Side-chain changes in a minibinder against a PepSY-like protein

The target is a putative beta-lactamase-inhibitor-like, PepSY-like domain-containing protein from Cytophagales. The site lies mostly on its strands, where acidic residues abound, and extends into loops that carry lysines.

Target sequence: MKRQLFTSLVGMLTLATVSFAQTGSVPAAAKSTFAKLYPSATGPKWDGEDGGYEASFKDKGKTMSLLFDAKGQLKETETDIAVLELPAAVRDYVAKQMPGKKIKEAAIIVDAAGVKKYEAEVGGKDLMFSVDGKLIK

The starting design is a helical minibinder of 83 residues: MYRLLKKVKQLARALRSLYEDRGGEVEEDDDVYAKMSPAQNFARVRRKVEFYERALAGSSVAGRVAEIRATFEALERAFRASQ

A model of the two together, with the target as the first chain:
């Protein structure tokens, strides 16, 4: 996830980072990967993404999204979590740097290389943090 | 659709933040979005865009509000195209 993407959403946003449902077929590789990773999940909703495909579903009560590229390779996993599931360092950062503001949504993001990050939304902006709680702009 | 709805809600929260930074007060129940259809989500955010445009008209952040409205309208067109 590049700084460009989040600043483009807030500033002069292009639609390159936001996609709509497509009527095209989902690659077999994407469906196979989903089934291997989440064999107990039922009825994922598949949507076209700009340059790829998104599977939206719930697993063990958590809302999740898998983002696949046009070839069906997994690029990103997003899992909604409770704000209290964020590391204390992340919650403390927001409390110190943005007093009077609340974290409204939180997520775990895992990229294609398997790198885990935390996302905290404050005032309509996504703040990204490494697993040790350091801000990634 | 997940990412689209996430982003449209974030626009509403960005507007609220601009308003609150200037001393505005708003009571808002963010849980309601989870119970709404995608179309209802967009309709709700449109009403908020309209409210904040009026509330922040002529302010130092009016340009920022206009940018957010333009972004919202692009997402709304995208949503309608996906139907």
């Amino acid at each position: 996830m590049k700084r460009q993407l989040f600043t483009s959403l807030v500033g002069m946003l292009t639609l390159a980072t936001v996609s709509f449902a497509q009527t095209g077929s989902v690659p077999a590789a994407a469906k196979s990967t989903f089934a291997k990773l989440y064999p107990s999940a039922t009825g994922p909703k598949w949507d076209g993404e700009d340059g790829g495909y998104e599977a939206s579903f719930k697993d063990k009560g958590k809302t999740m999204s898998l983002l696949f590229d046009a070839k069906g390779q997994l690029k990103e996993t997003e899992t909604d979590i409770a704000v209290l599931e964020l590391p204390a360092a992340v919650r403390d950062y927001v409390a110190k740097q943005m007093p009077g503001k609340k974290i409204k949504e939180a997520a775990i993001i895992v990229d294609a290389a398997g790198v885990k990050k935390y996302e905290a939304e404050v005032g309509g902006k996504d703040l990204m943090f490494s697993v040790d709680g350091k801000l990634i702009k | 659709m997940y990412r689209l709805l996430k982003k449209v809600k974030q626009l509403a929260r960005a507007l609220r933040s601009l308003y609150e930074d200037r001393g505005g007060e708003v009571e808002e129940d963010d849980d309601v979005y989870a119970k709404m259809s995608p179309a209802q989500n967009f309709a709700r955010v449109r009403r908020k865009v309209e409210f904040y445009e009026r509330a922040l008209a002529g302010s130092s952040v009016a340009g920022r509000v206009a940018e957010i409205r333009a972004t919202f309208e692009a997402l709304e067109r995208a949503f309608r195209a996906s139907q």

Every structure and outcome here comes from a prediction model, and none from a binding experiment. Each mutant is made from the running best and compared with it.

What happens when Y2W puts a larger ring at the start of the binder's first helix? The mutant ranks lower. Tyr2 rests against the target's Thr63 and Ser65 and hydrogen-bonds to its Glu78 and Asp80. Tryptophan may be too bulky here, though the mutant has no reliable pose to confirm that.

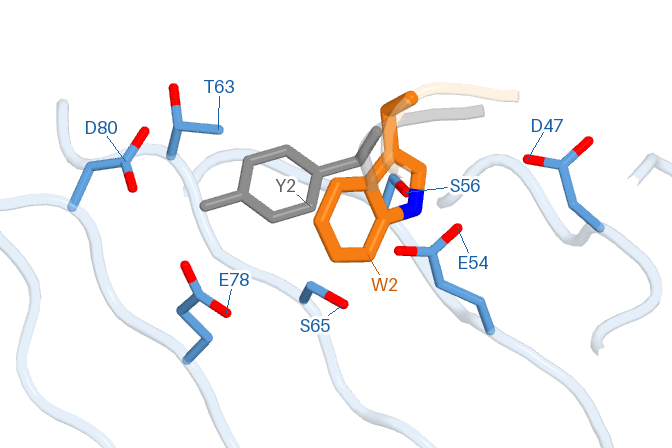
Y2W laid onto the earlier pose near target Thr63, Ser65, Glu78 and Asp80, with the old side chain gray, the new one orange and target residues blue. The close-ups each come from a single predicted structure, whose polar contacts are dashed; the text goes by what most predictions agree on, which may be fewer bonds.

How does D30I, in the second helix, fare? Predicted affinity falls. Asp30 forms a salt bridge with target Lys104, which isoleucine cannot do. That loss is a plausible cause, but the mutant's placement is uncertain.

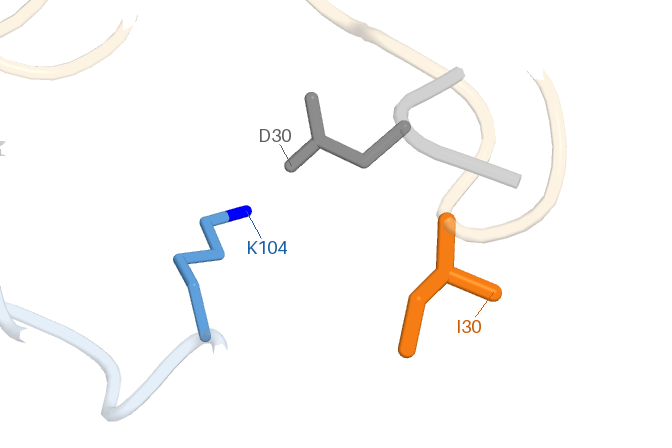
D30I laid onto the earlier pose beside target Lys104.

And a smaller ring at position 2, with Y2H? It ranks about the same, so tyrosine stays. Histidine is aromatic and can donate a hydrogen bond, so it might stand in for tyrosine, although no dependable pose shows it doing so.

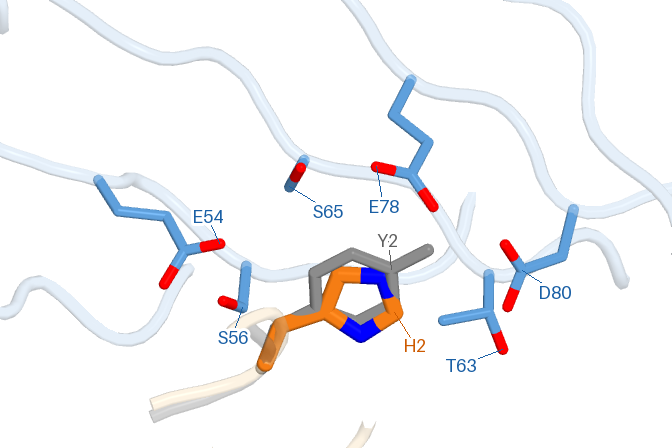
Y2H among target Thr63, Ser65, Glu78 and Asp80.

What does A78R do in the fourth helix? The modelled interface improves, and this becomes the running best. Ala78 has no lasting contact with the target, whereas the long, positive arginine reaches target Glu49 in a salt bridge. The binder's Arg3 now packs against that glutamate and its Lys7 pairs with it, so the benefit may extend beyond the new side chain.

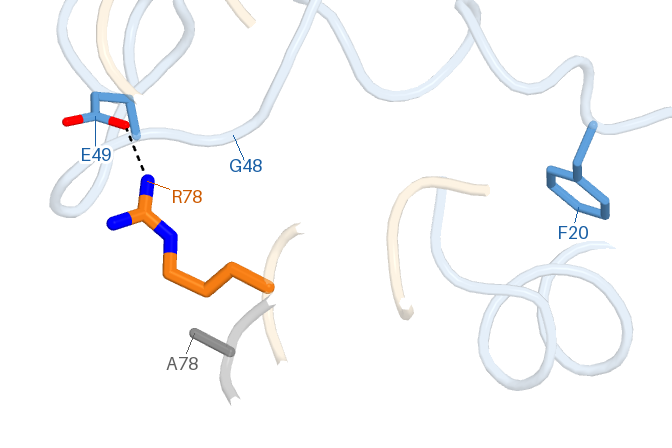
A78R with target Phe20, Gly48 and Glu49.

What follows if R13E reverses a charge in the first helix? The mutant is a far poorer predicted binder. Arg13 makes salt bridges with the target's Glu105 and Glu121. No trustworthy pose emerges, but a glutamate facing those carboxylates would probably be repelled.

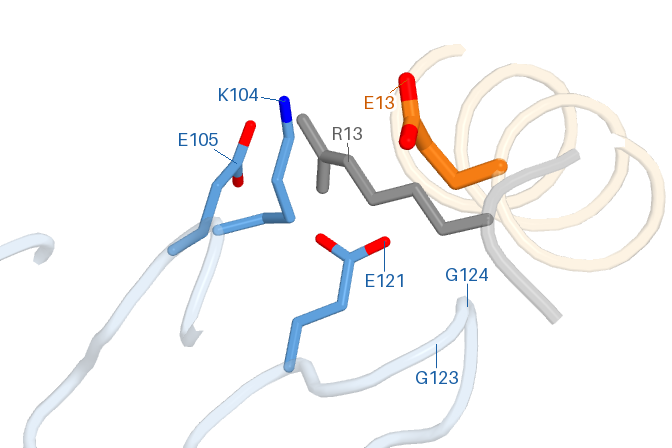
R13E near target Lys104, Glu105 and Glu121.

What about R13H at the same position? Predicted affinity rises sharply, and the change is carried forward. His13 gives up arginine's salt bridges, stays against target Lys104, and both packs against and hydrogen-bonds to target Glu121. A compact, largely neutral ring may suit this patch of mixed charge, where arginine meets a like charge in the lysine and glutamate meets one in the acids. The binder's Met1 and Tyr2 also gain packing, on target Lys45 and Met64 respectively.

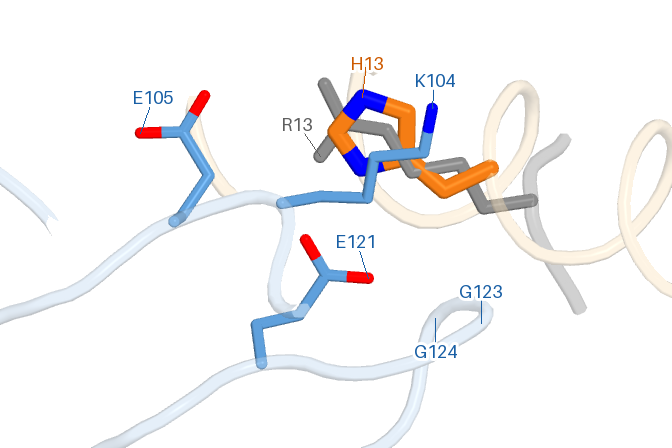
R13H near target Lys104, Glu105 and Glu121.

How do M1H, at the binder's amino terminus, and D30Q do together? The modelled interface deteriorates greatly, leaving no reliable pose. Met1 lies against target Lys45 while its backbone hydrogen-bonds to target Asp47, Glu54 and Ser56. Histidine may disturb that fit, and glutamine lacks the charge that pairs Asp30 with target Lys104. Either change, or both, could be responsible.

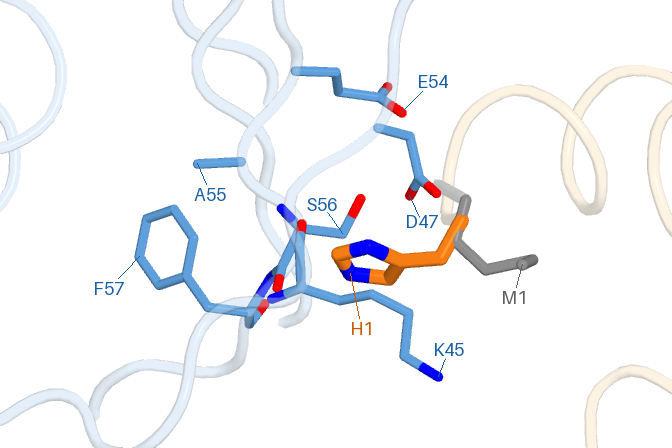
M1H laid onto the earlier pose near target Lys45, Asp47, Glu54 and Ser56.

Does K9R, one positive residue for another in the first helix, matter? It ranks higher and is kept. Both side chains form a salt bridge with target Glu105, so the contacts do not explain the gain. Arginine's flat guanidinium group may simply meet the carboxylate with better geometry.

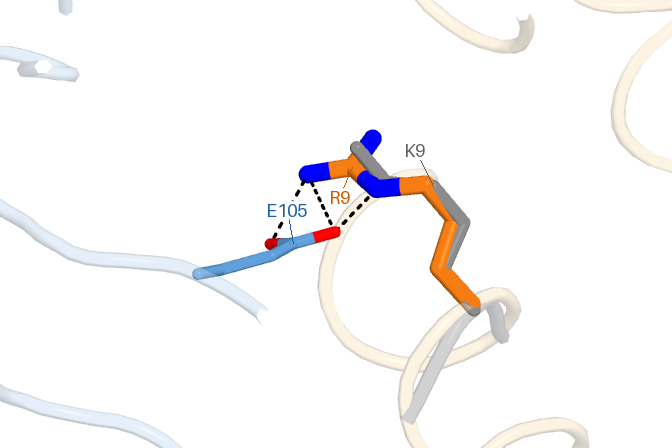
K9R beside target Glu105.

What comes of pairing R16E with D21E, farther along that helix? The mutant is a better predicted binder, and both changes join the running best. Arg16 sits close to the like charge of target Lys104, and Glu16 turns that encounter into a salt bridge. Glu21 keeps the bridge that aspartate makes to target Lys101. Elsewhere, the binder's Glu28 pairs with target Lys104 and its Arg3 hydrogen-bonds to target Ser65. Relief of repulsion is an appealing explanation, but neither change is tested alone.

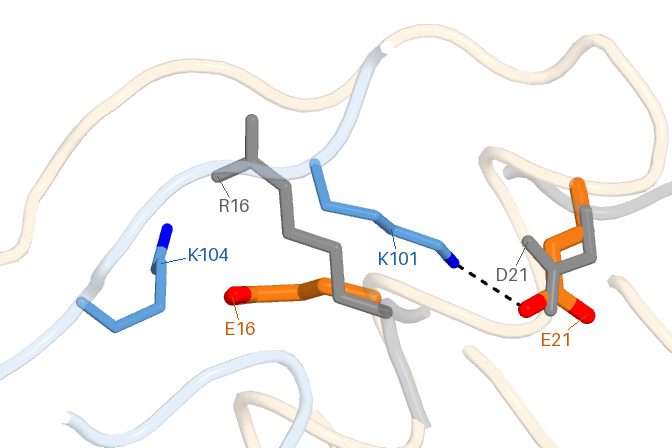
R16E and D21E with target Lys101 and Lys104.

Where does Y2K leave the design? It ranks far lower. Lys2 retains packing on the target's Thr63, Met64 and Ser65 and forms salt bridges with its Glu78 and Asp80, but the ring's packing on those acids is gone. The binder's Met1 also loses target Lys45, and Arg3 its bond to target Ser65. Matching the charge apparently cannot replace the fit of a ring.

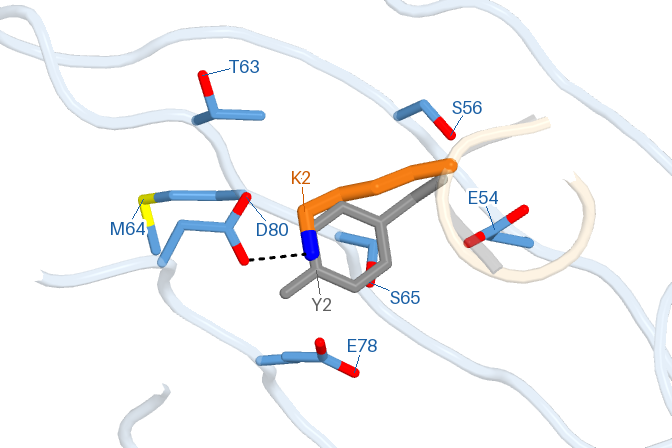
Y2K among target Thr63, Met64, Ser65, Glu78 and Asp80.

What is the effect of A74E, in the fourth helix? Predicted affinity is essentially unchanged, and alanine stays. Neither side chain makes a steady contact with the target, which probably accounts for the indifference.

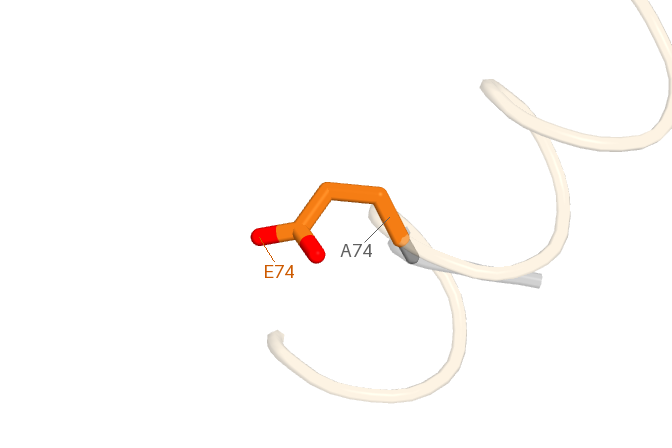
A74E, with no target residue close enough to be drawn.

How does Q10H, in the middle of the first helix, compare? The two designs are about level by the score, so glutamine remains. Both residues pack against the target's Glu121 and Gly124, while the hydrogen bond moves from target Asp126 to target Glu105. It looks like an even trade between acidic partners.

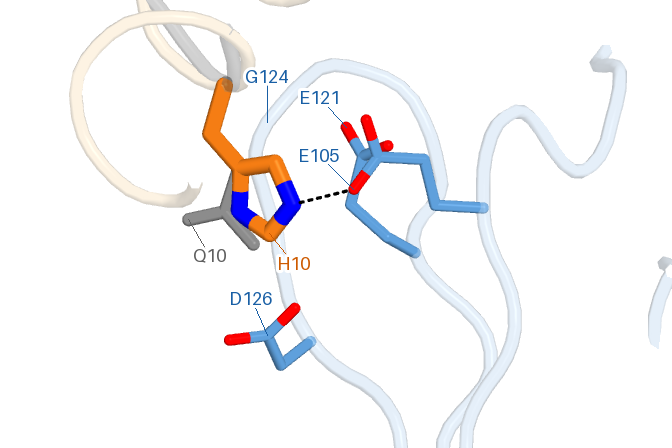
Q10H with target Glu105, Glu121, Gly124 and Asp126.

What if K6I places a branched hydrocarbon one turn earlier? Predicted affinity falls steeply. Lys6 bridges the target's Glu78 and Glu119. The mutant cannot be placed with confidence, but isoleucine would presumably leave those carboxylates facing a nonpolar group with no charge to offer them.

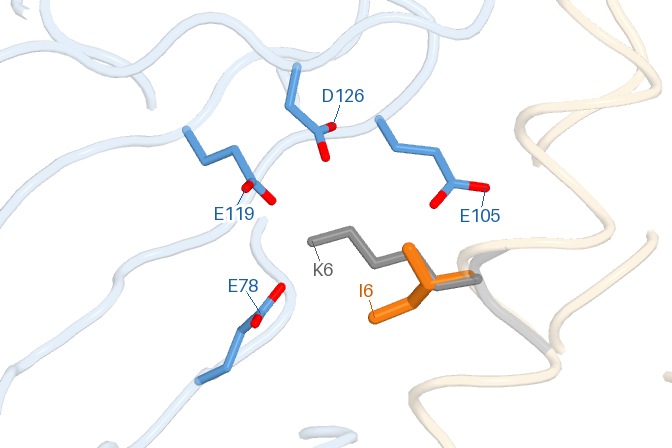
K6I laid onto the earlier pose near target Glu78 and Glu119.

What do R3Y and K6H, both in the first helix, do in combination? The mutant is far inferior by the score. Arg3 forms salt bridges with the target's Glu54, Glu76 and Glu78, whereas Tyr3 only leans on target Glu49. His6 loses lysine's bridges and merely grazes target Glu105. The binder shifts, and its Met1 loses much of its hold. Removing positive charge over such acidic strands is the likely cause, though the share of each change is unknown.

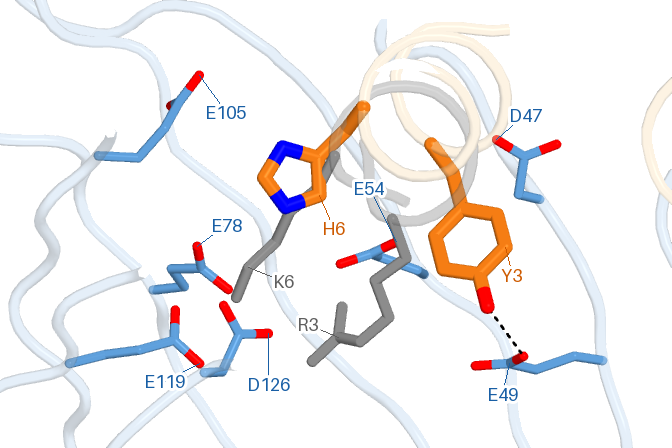
R3Y and K6H near target Glu49, Glu54, Glu78, Glu105 and Glu119.

How does a flexible, nonpolar side chain serve at position 2, in Y2M? The modelled interface deteriorates. Met2 still touches the target's Thr63, Met64, Ser65 and Glu78, but tyrosine's hydrogen bonds disappear, including those from its backbone to target Glu54 and Ser56. Taken with the tryptophan, histidine and lysine mutants, this suggests that the position prefers a modestly sized ring with a polar group.

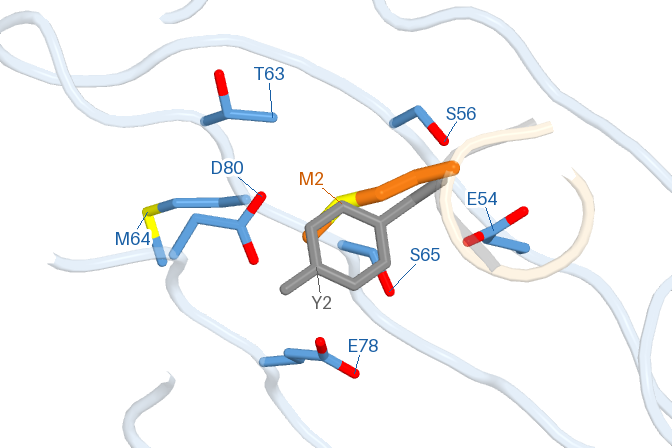
Y2M among target Thr63, Met64, Ser65, Glu78 and Asp80.

Does K7R, in the first helix, alter the ranking? It stays about the same, and lysine is retained. Either residue pairs with target Glu49. The binder's Lys6 gains a bridge to target Asp126 and its Asp30 loses packing on target Lys104, with no evident net effect.

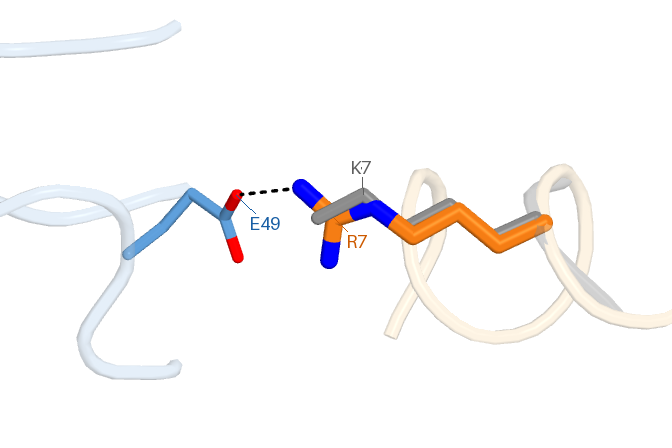
K7R beside target Glu49.

The best design of the series carries A78R, R13H, K9R, R16E and D21E. It ranks far higher than the start, and its interface is predicted with confidence.

Its sequence: MYRLLKKVRQLAHALESLYEERGGEVEEDDDVYAKMSPAQNFARVRRKVEFYERALAGSSVAGRVAEIRATFEALERRFRASQ

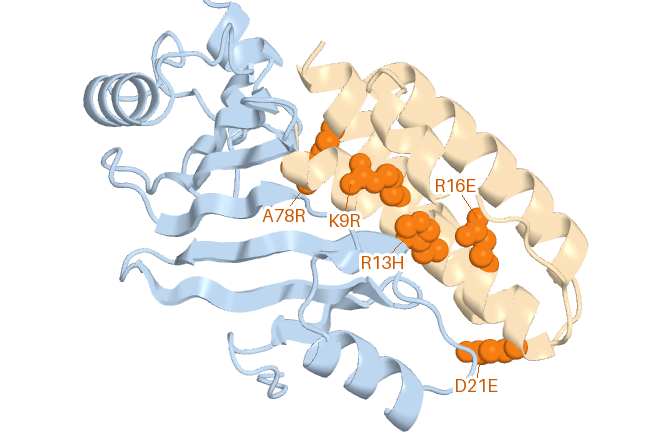
The whole final complex, with the target pale blue, the binder pale orange and the side chains that differ from the start as orange spheres.

What, then, does this target want from a binder? The predictions favor an interface carried by the amino terminus and first helix. Met1, Tyr2 and Arg3 hydrogen-bond to the target's strands through their backbone, and position 2 does best with a polar ring, tyrosine or histidine. Positive side chains at binder positions 3, 6, 7, 9 and 78 meet the target's glutamates, with arginine preferred over lysine at 9 and either acceptable at 7. Position 10 takes glutamine or histidine, and position 13, where the target's charges are mixed, favors histidine. Beyond it, acidic residues at binder positions 16, 21, 28 and 30 complement the target's Lys101, Lys102 and Lys104.

The predictions argue against tryptophan, lysine or methionine at position 2, a negative charge at 13, and isoleucine in place of the salt-bridging residues at 6 and 30. They also disfavor M1H with D30Q, and R3Y with K6H. Overall they favor matching the target's charge patch by patch, except at positions 2 and 13, where a well-fitting polar ring outranks a side chain that makes salt bridges.